Fitting a minibinder to a Synechococcus LprI-domain protein

A phenylalanine stands where a loop of the target runs into a helix, offering its aromatic ring to any binding partner. Around it lie leucines and isoleucines, several charged side chains, and a stretch of exposed backbone. The target is a lysozyme inhibitor LprI N-terminal domain-containing protein from an unclassified Synechococcus, and the binder is a helical minibinder of 69 residues. All structures and binding effects here are computed predictions, not measurements.

Target sequence: MVIRLLSLMAASWLLSSSALAQDVLSCTSLQERYQALADQALQQEILLLKAVRQRLCPAISQQAESARSSQPGAEPIDFDALLSCRHRAEAELQATRVPLYRNRRQLAFYTARGAALAREADGWLERKDQAGCP

Starting binder: MLSESEAKKIAYEIGEEMADFLSSLGREEDAEKIKDFVEKKVKEFEGDIDKIEKFVEELKIEKKDLIED

Computed backbone of the complex, before any changes:
Amino acid sequence: MVIRLLSLMAASWLLSSSALAQDVLSCTSLQERYQALADQALQQEILLLKAVRQRLCPAISQQAESARSSQPGAEPIDFDALLSCRHRAEAELQATRVPLYRNRRQLAFYTARGAALAREADGWLERKDQAGCP
Amino acid sequence: MLSESEAKKIAYEIGEEMADFLSSLGREEDAEKIKDFVEKKVKEFEGDIDKIEKFVEELKIEKKDLIED
Repeated sequence: MVIRLLSLMAASWLLSSSALAQDVLSCTSLQERYQALADQALQQEILLLKAVRQRLCPAISQQAESARSSQPGAEPIDFDALLSCRHRAEAELQATRVPLYRNRRQLAFYTARGAALAREADGWLERKDQAGCP
Repeated sequence: MLSESEAKKIAYEIGEEMADFLSSLGREEDAEKIKDFVEKKVKEFEGDIDKIEKFVEELKIEKKDLIED
């Protein structure tokens, strides 16, 4: 059955059935919905991670903030230390908190909002897989 | 489902975006350092797609922290 032709011929029938309209979501649209929620989930977790990293590594956190604000006399950023401090912050979260959710790529979410967004994002990823998208 | 070569490409692209932002602020030393840092880590993780993908995700976070707030 050629979906494109039958969709046009069934247009008046689809106006009486909302279930068939849901079958026209493209792989691109499914990916976009997934990505938007995954990004929002990450943004929520970034706030927690930044607070932990700022506590563990205040000088390194100040370097990054100073660079963004273009403060005069700011020291160059030490990217190796920045990544190392991120790993230390992640390790502390793992040692002191229980994840509320782990997504399909095994990324842990420790905030209620981040976990909810990540769970919803995985729902869209599941729909994408079920539609046979690459 | 990223290949290793596609993950490397994304890492380099993120590094260039961060470097361009830092250059726009007059921080040319940092712009060079982030590009060198990305090259170093991609080479360090060569052959290990899981480590390269993790590094890409970490770079996305650092880019958002640097540029978007």

In the starting model, the binder's second helix lies against target P76, I77 and that phenylalanine, F79. Its third helix crosses a helical surface that includes target I46, K50, R53 and H87. Each variant is made from the best design so far, called the reference, and is compared with it. The starting binder is the first reference.

For E68->S, the predicted affinity is about level. Binder E68, at the end of the third helix, only grazes target Q43, and the shorter serine makes no lasting contact. Little seems to be at stake, and the reference stays.

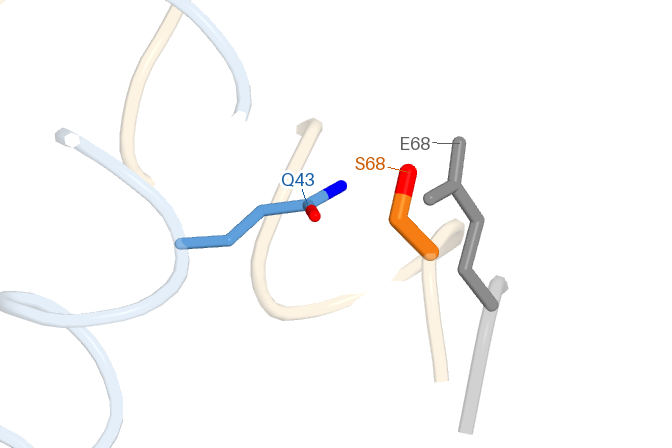
E68->S beside target Q43, with the old side chain in gray, the new one in orange and the target in blue. Only one of the repeated predictions is pictured each time, with dashes for its possible hydrogen bonds; only those that persist from model to model count as bonds in the text.

If the binder acquires E58->Q, the complex is expected to be less stable. Binder E58, in the third helix, rests against target H87 and hydrogen-bonds to it, but lies near the like charge of target E90. Glutamine hydrogen-bonds to E90 instead and touches target L83 and H87. Relieving the repulsion may not repay the lost bond to histidine, and glutamate is retained.

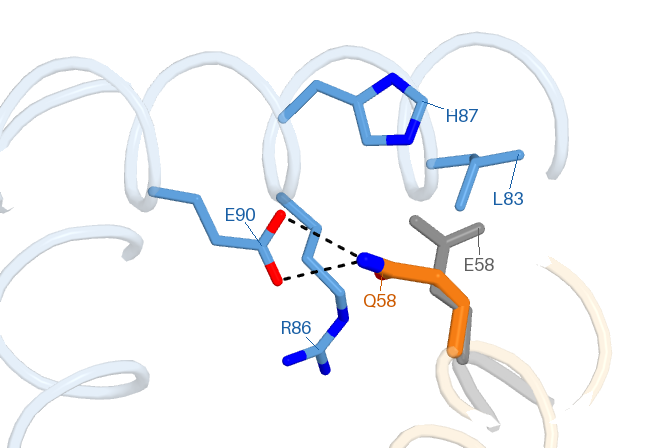
E58->Q with target L83, R86, H87 and E90.

In sum, K54->M is a predicted setback. Binder K54, in the third helix, just brushes target H87, while methionine finds no steady partner. A new contact between binder L25 and target S70 does not save the variant. The contacts leave the loss unexplained, though the lysine's charge may be useful near target E90.

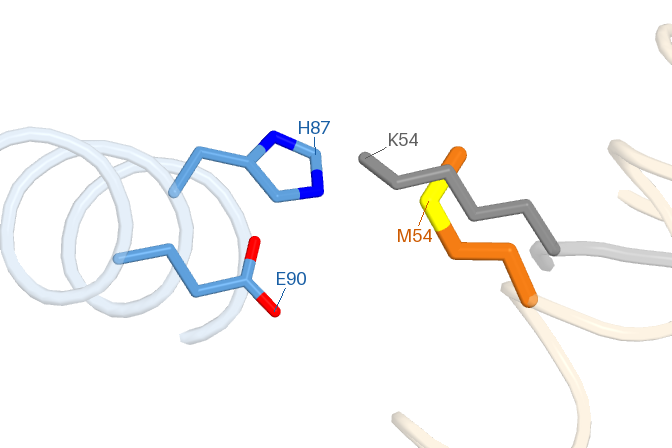
K54->M with target H87 and E90.

The binder receives I34->W, and the result is a large decline in predicted binding. Binder I34 sits in the second helix against target F79. With tryptophan there, the binder cannot be placed reliably on the target, which suggests that the double ring is too bulky for the space.

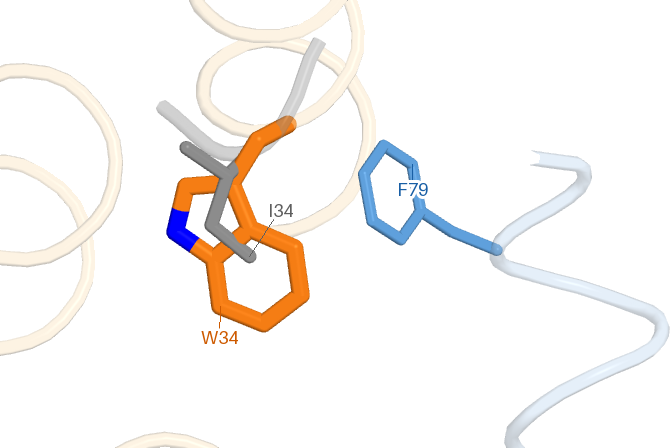
I34->W beside target F79.

For I34->F, the predicted affinity goes down. Phenylalanine still meets target F79, but binder E29 loses its contact with target P76. Both aromatic replacements fare worse than isoleucine, the larger one more so, as would be expected if extra volume disturbs the seating of this helix.

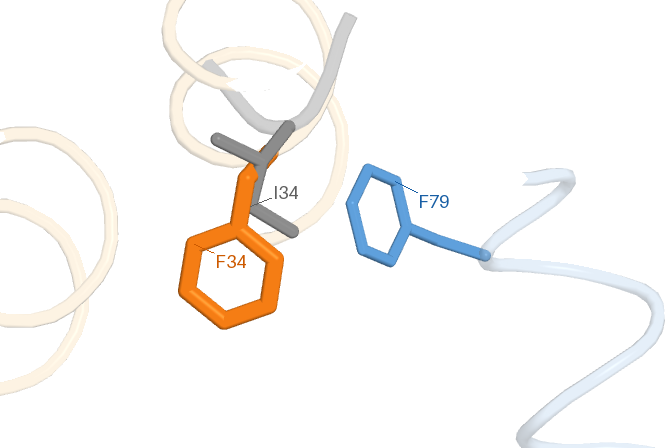
I34->F beside target F79.

With F55->L in place, the modelled complex is less stable. The ring of binder F55 reaches from the third helix to target L83, whereas leucine makes no sustained target contact. Both side chains are hydrophobic, so the difference probably lies in reach and shape.

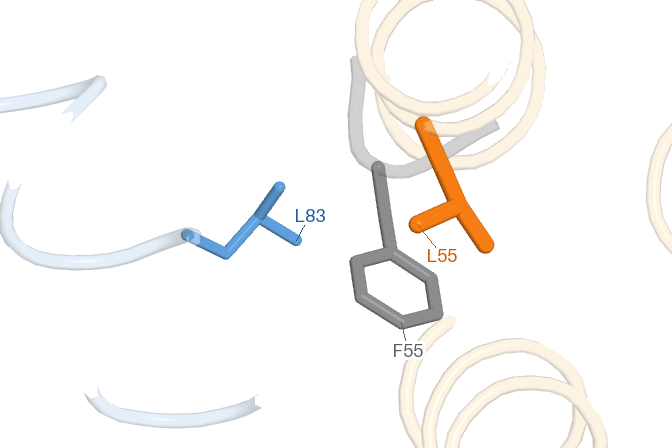
F55->L beside target L83.

The substitution E62->Q amounts to a large predicted setback. Binder E62, in the third helix, forms a salt bridge with target R53 and leans on target L82. Glutamine has nearly the same shape but no charge, and it yields no dependable model of the complex. That points to the charge as the important property.

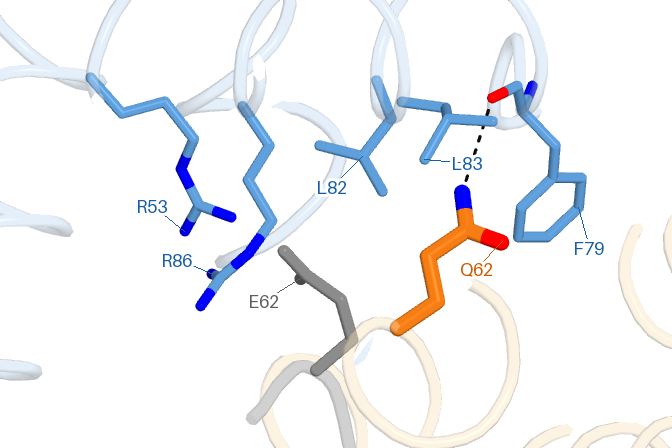
E62->Q with target R53, F79, L82, L83 and R86.

The change E58->R is made, and computed binding declines sharply. The glutamate that bonds to target H87 gives way to a long, positive side chain, and the binder's placement becomes uncertain. Arginine could in principle pair with target E90, but target R86 is also nearby and may repel it.

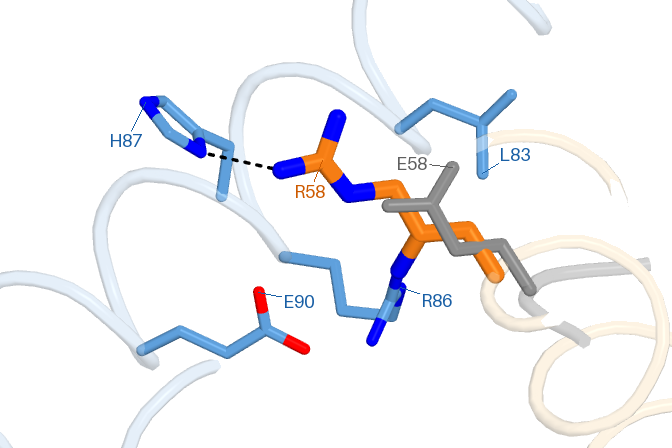
E58->R with target L83, R86, H87 and E90.

For R27->F, the predicted affinity falls steeply. Binder R27, in the loop between the first two helices, lies against target A67 and hydrogen-bonds to the backbone of target E75. A phenyl ring cannot donate that bond, which may be why no convincing bound arrangement emerges.

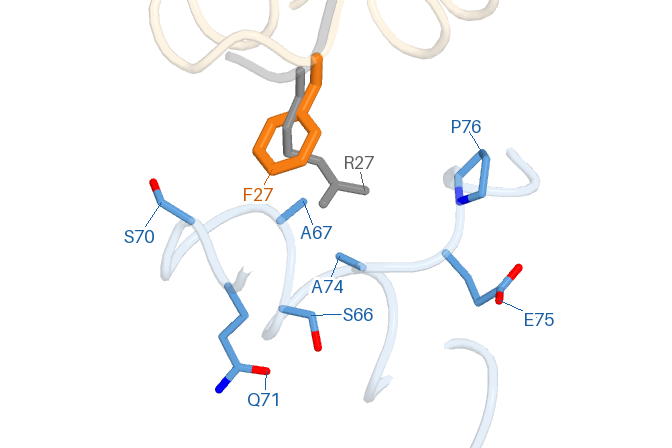
R27->F with target residues including A67, A74, E75 and P76.

Should the binder acquire K33->F, the complex is predicted to be far less stable. Binder K33, in the second helix, touches target F79 and hydrogen-bonds to the backbone of target I77. Phenylalanine might stack with F79, but the model is too uncertain to show any such gain. Lysine's combination of a flexible carbon chain and a polar tip probably suits this spot better.

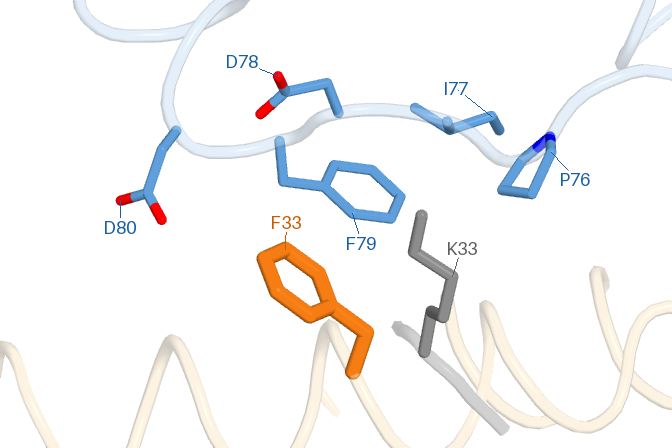
K33->F with target P76, I77, D78, F79 and D80.

Overall, I67->L is predicted to be roughly neutral. Binder I67, late in the third helix, has only a glancing contact with target R68, and leucine has none that persists. Exchanging similar side chains at the fringe of the interface appears to matter little, and the starting binder remains the reference.

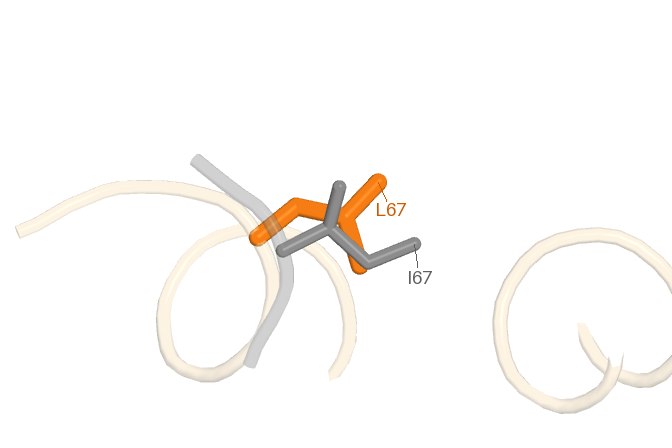
I67->L, with no target residue near enough to be drawn.

The binder takes on R27->L, and predicted binding suffers a large decline. Where arginine touches target A67 and bonds to the backbone of target E75, leucine leaves the binder without a credible position. Since leucine is smaller than phenylalanine, the trouble seems to go beyond the bulk of a ring.

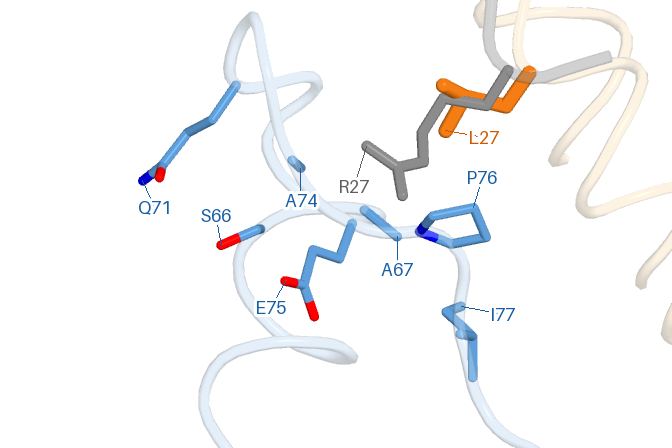
R27->L with target residues including A67, A74, E75 and I77.

For E58->K, the predicted affinity drops a long way. As with arginine, no trustworthy complex replaces the one in which glutamate bonds to target H87. Neutral glutamine is worse and both positive residues are far worse, so this position seems to prefer a negative charge despite target E90.

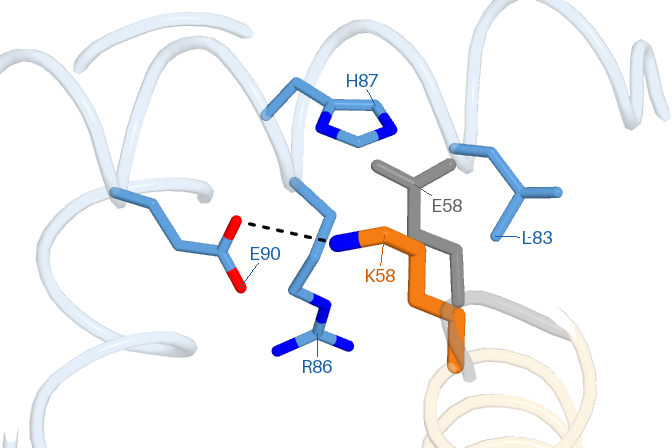
E58->K with target L83, R86, H87 and E90.

Assuming the binder acquires D69->N, the complex is expected to be more stable. The binder's terminal residue keeps the hydrogen bond from its backbone to target R68 and, as asparagine, adds a hydrogen bond to target Q43. Binder K64 also comes to rest against Q43. An amide can donate as well as accept hydrogen bonds, which plausibly makes it a better partner for this glutamine than aspartate is. This variant becomes the reference.

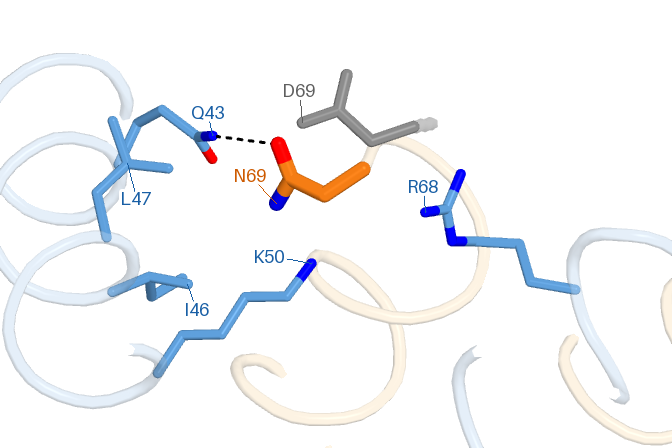
D69->N with target Q43, I46, L47, K50 and R68.

On balance, R27->M is a major predicted setback. In the reference, binder R27 lies against target A67 and A74 and still bonds to the backbone of target E75. Methionine is long and flexible too, yet it gives no reliable complex. Three differently shaped nonpolar replacements all fare badly, suggesting that arginine's charged, hydrogen-bonding tip is what matters.

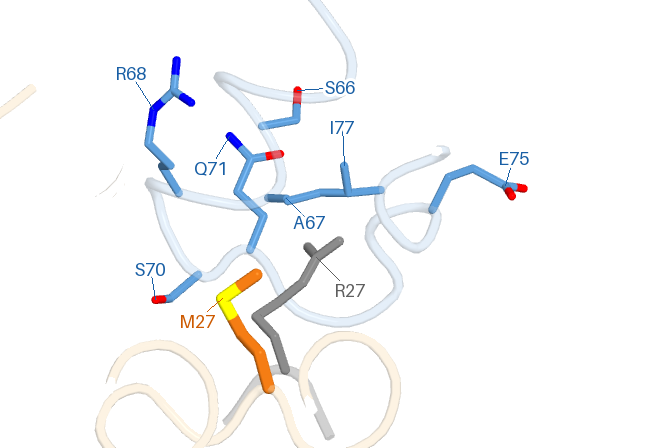
R27->M with target residues including S66, A67, R68 and E75.

The substitution K60->F is introduced, and predicted binding improves. Binder K60, in the third helix, has no regular partner on the target, whereas phenylalanine settles against target L42. Farther along, binder L66 now meets target R68 and binder N69 meets target L47. Binder K64 leaves target Q43, and binder E58 is no longer close to the like charge of target E90. Covering a leucine with a nonpolar ring probably helps, and these other shifts may contribute. The variant becomes the reference, carrying both D69->N and K60->F.

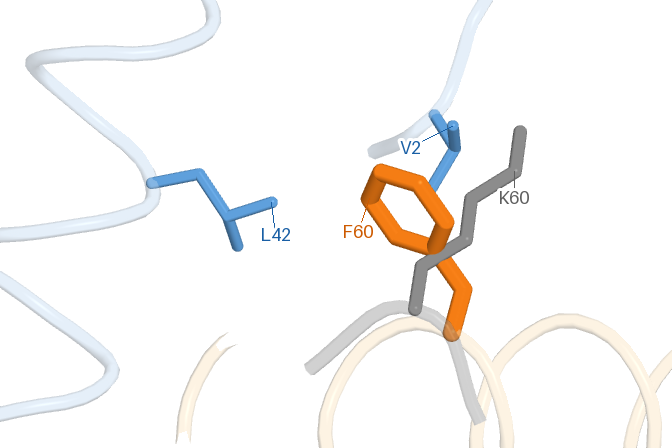
K60->F with target V2 and L42.

For E68->S, now made on this reference, the predicted affinity goes down. Again the glutamate only skims target Q43 and the serine holds no contact. This time, however, binder D65 loses touch with target I46, and binder N69 with target L47. Serine favors helices less than glutamate does and may loosen an end that now has more contacts to lose. A substitution that is neutral in one design need not be neutral in another, and E68 stays.

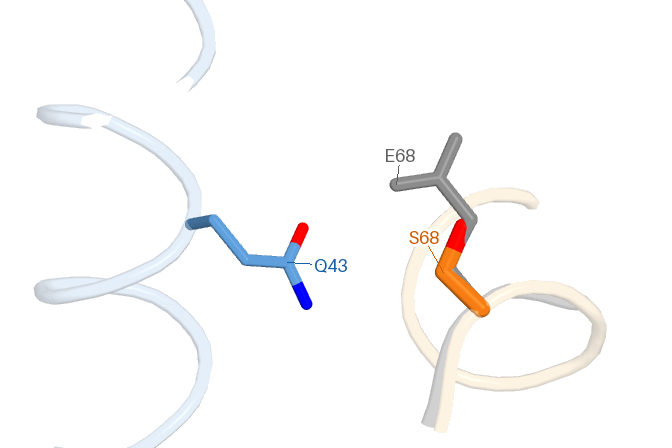
E68->S beside target Q43.

If the binder acquires D30->S, the complex is predicted to be about as stable as before. Binder D30, in the second helix, touches target P76 and I77 and hydrogen-bonds to the backbone of I77. Serine gives up P76 but keeps both interactions with I77. Binder R27 switches its bonding from the backbone of target E75 to that of target S66, A67 and S69, while binder E62 loses a packing contact with target R86. Gains and losses seem to cancel, and the reference keeps its aspartate.

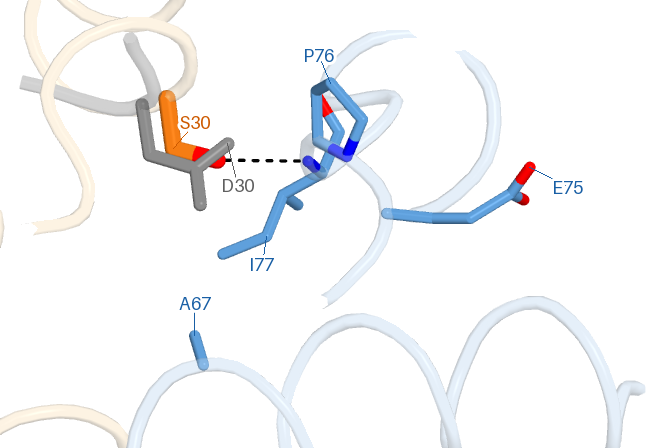
D30->S with target A67, E75, P76 and I77.

All told, K64->A is a large predicted setback. In the reference, binder K64 extends from the third helix across target L42 and I46, whereas alanine scarcely reaches target Q43 and I46. Contacts also vanish between binder R27 and target A74, binder D65 and target I46, and binder L66 and target R68. The lysine's carbon chain probably acts as hydrophobic packing that helps seat the whole binder, and it is retained.

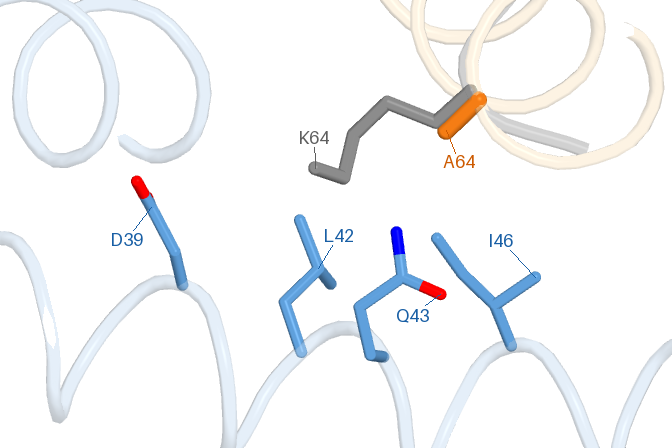
K64->A with target D39, L42, Q43 and I46.

The best design overall is the starting binder with K60->F/D69->N. It is predicted to bind far better than the start, and its interface is modelled with confidence.

Final binder: MLSESEAKKIAYEIGEEMADFLSSLGREEDAEKIKDFVEKKVKEFEGDIDKIEKFVEELFIEKKDLIEN

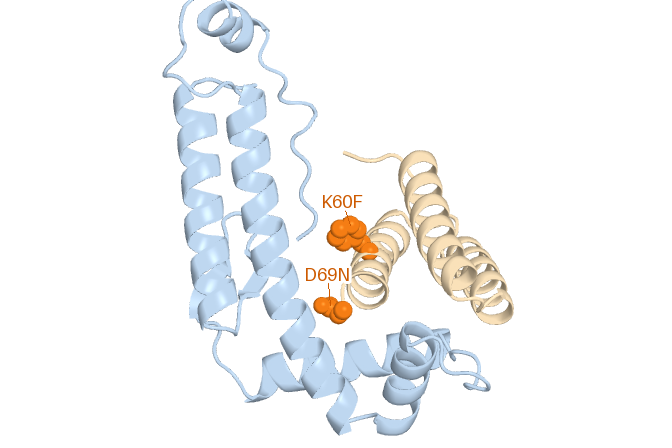
The final complex, with the target in pale blue, the binder in pale orange and the side chains from K60->F/D69->N as orange spheres.

Along the target's loop, the predictions favor binder side chains that can hydrogen-bond to backbone: arginine at 27, lysine at 33, and aspartate or serine at 30. Against target F79 and L83 they favor nonpolar residues of matching size, with isoleucine at binder position 34 and phenylalanine at 55. Binder F37 covers the same patch and binder K40 pairs with target D80, though neither is tested here.

On the binder's third helix, the predictions favor glutamate at 58 beside target H87 and at 62 facing target R53 and R86, with the untested D65 bridging to target K50 and R53. They also favor phenylalanine at 60 against target L42, a long side chain such as lysine at 64 across target L42 and I46, and asparagine at 69 for target Q43. Binder K54 and E68 are worth keeping despite their faint contacts. The changes the models most disfavor are nonpolar replacements at 27, an aromatic ring at 33, great bulk at 34, a positive charge at 58, loss of the charge at 62 and truncation at 64.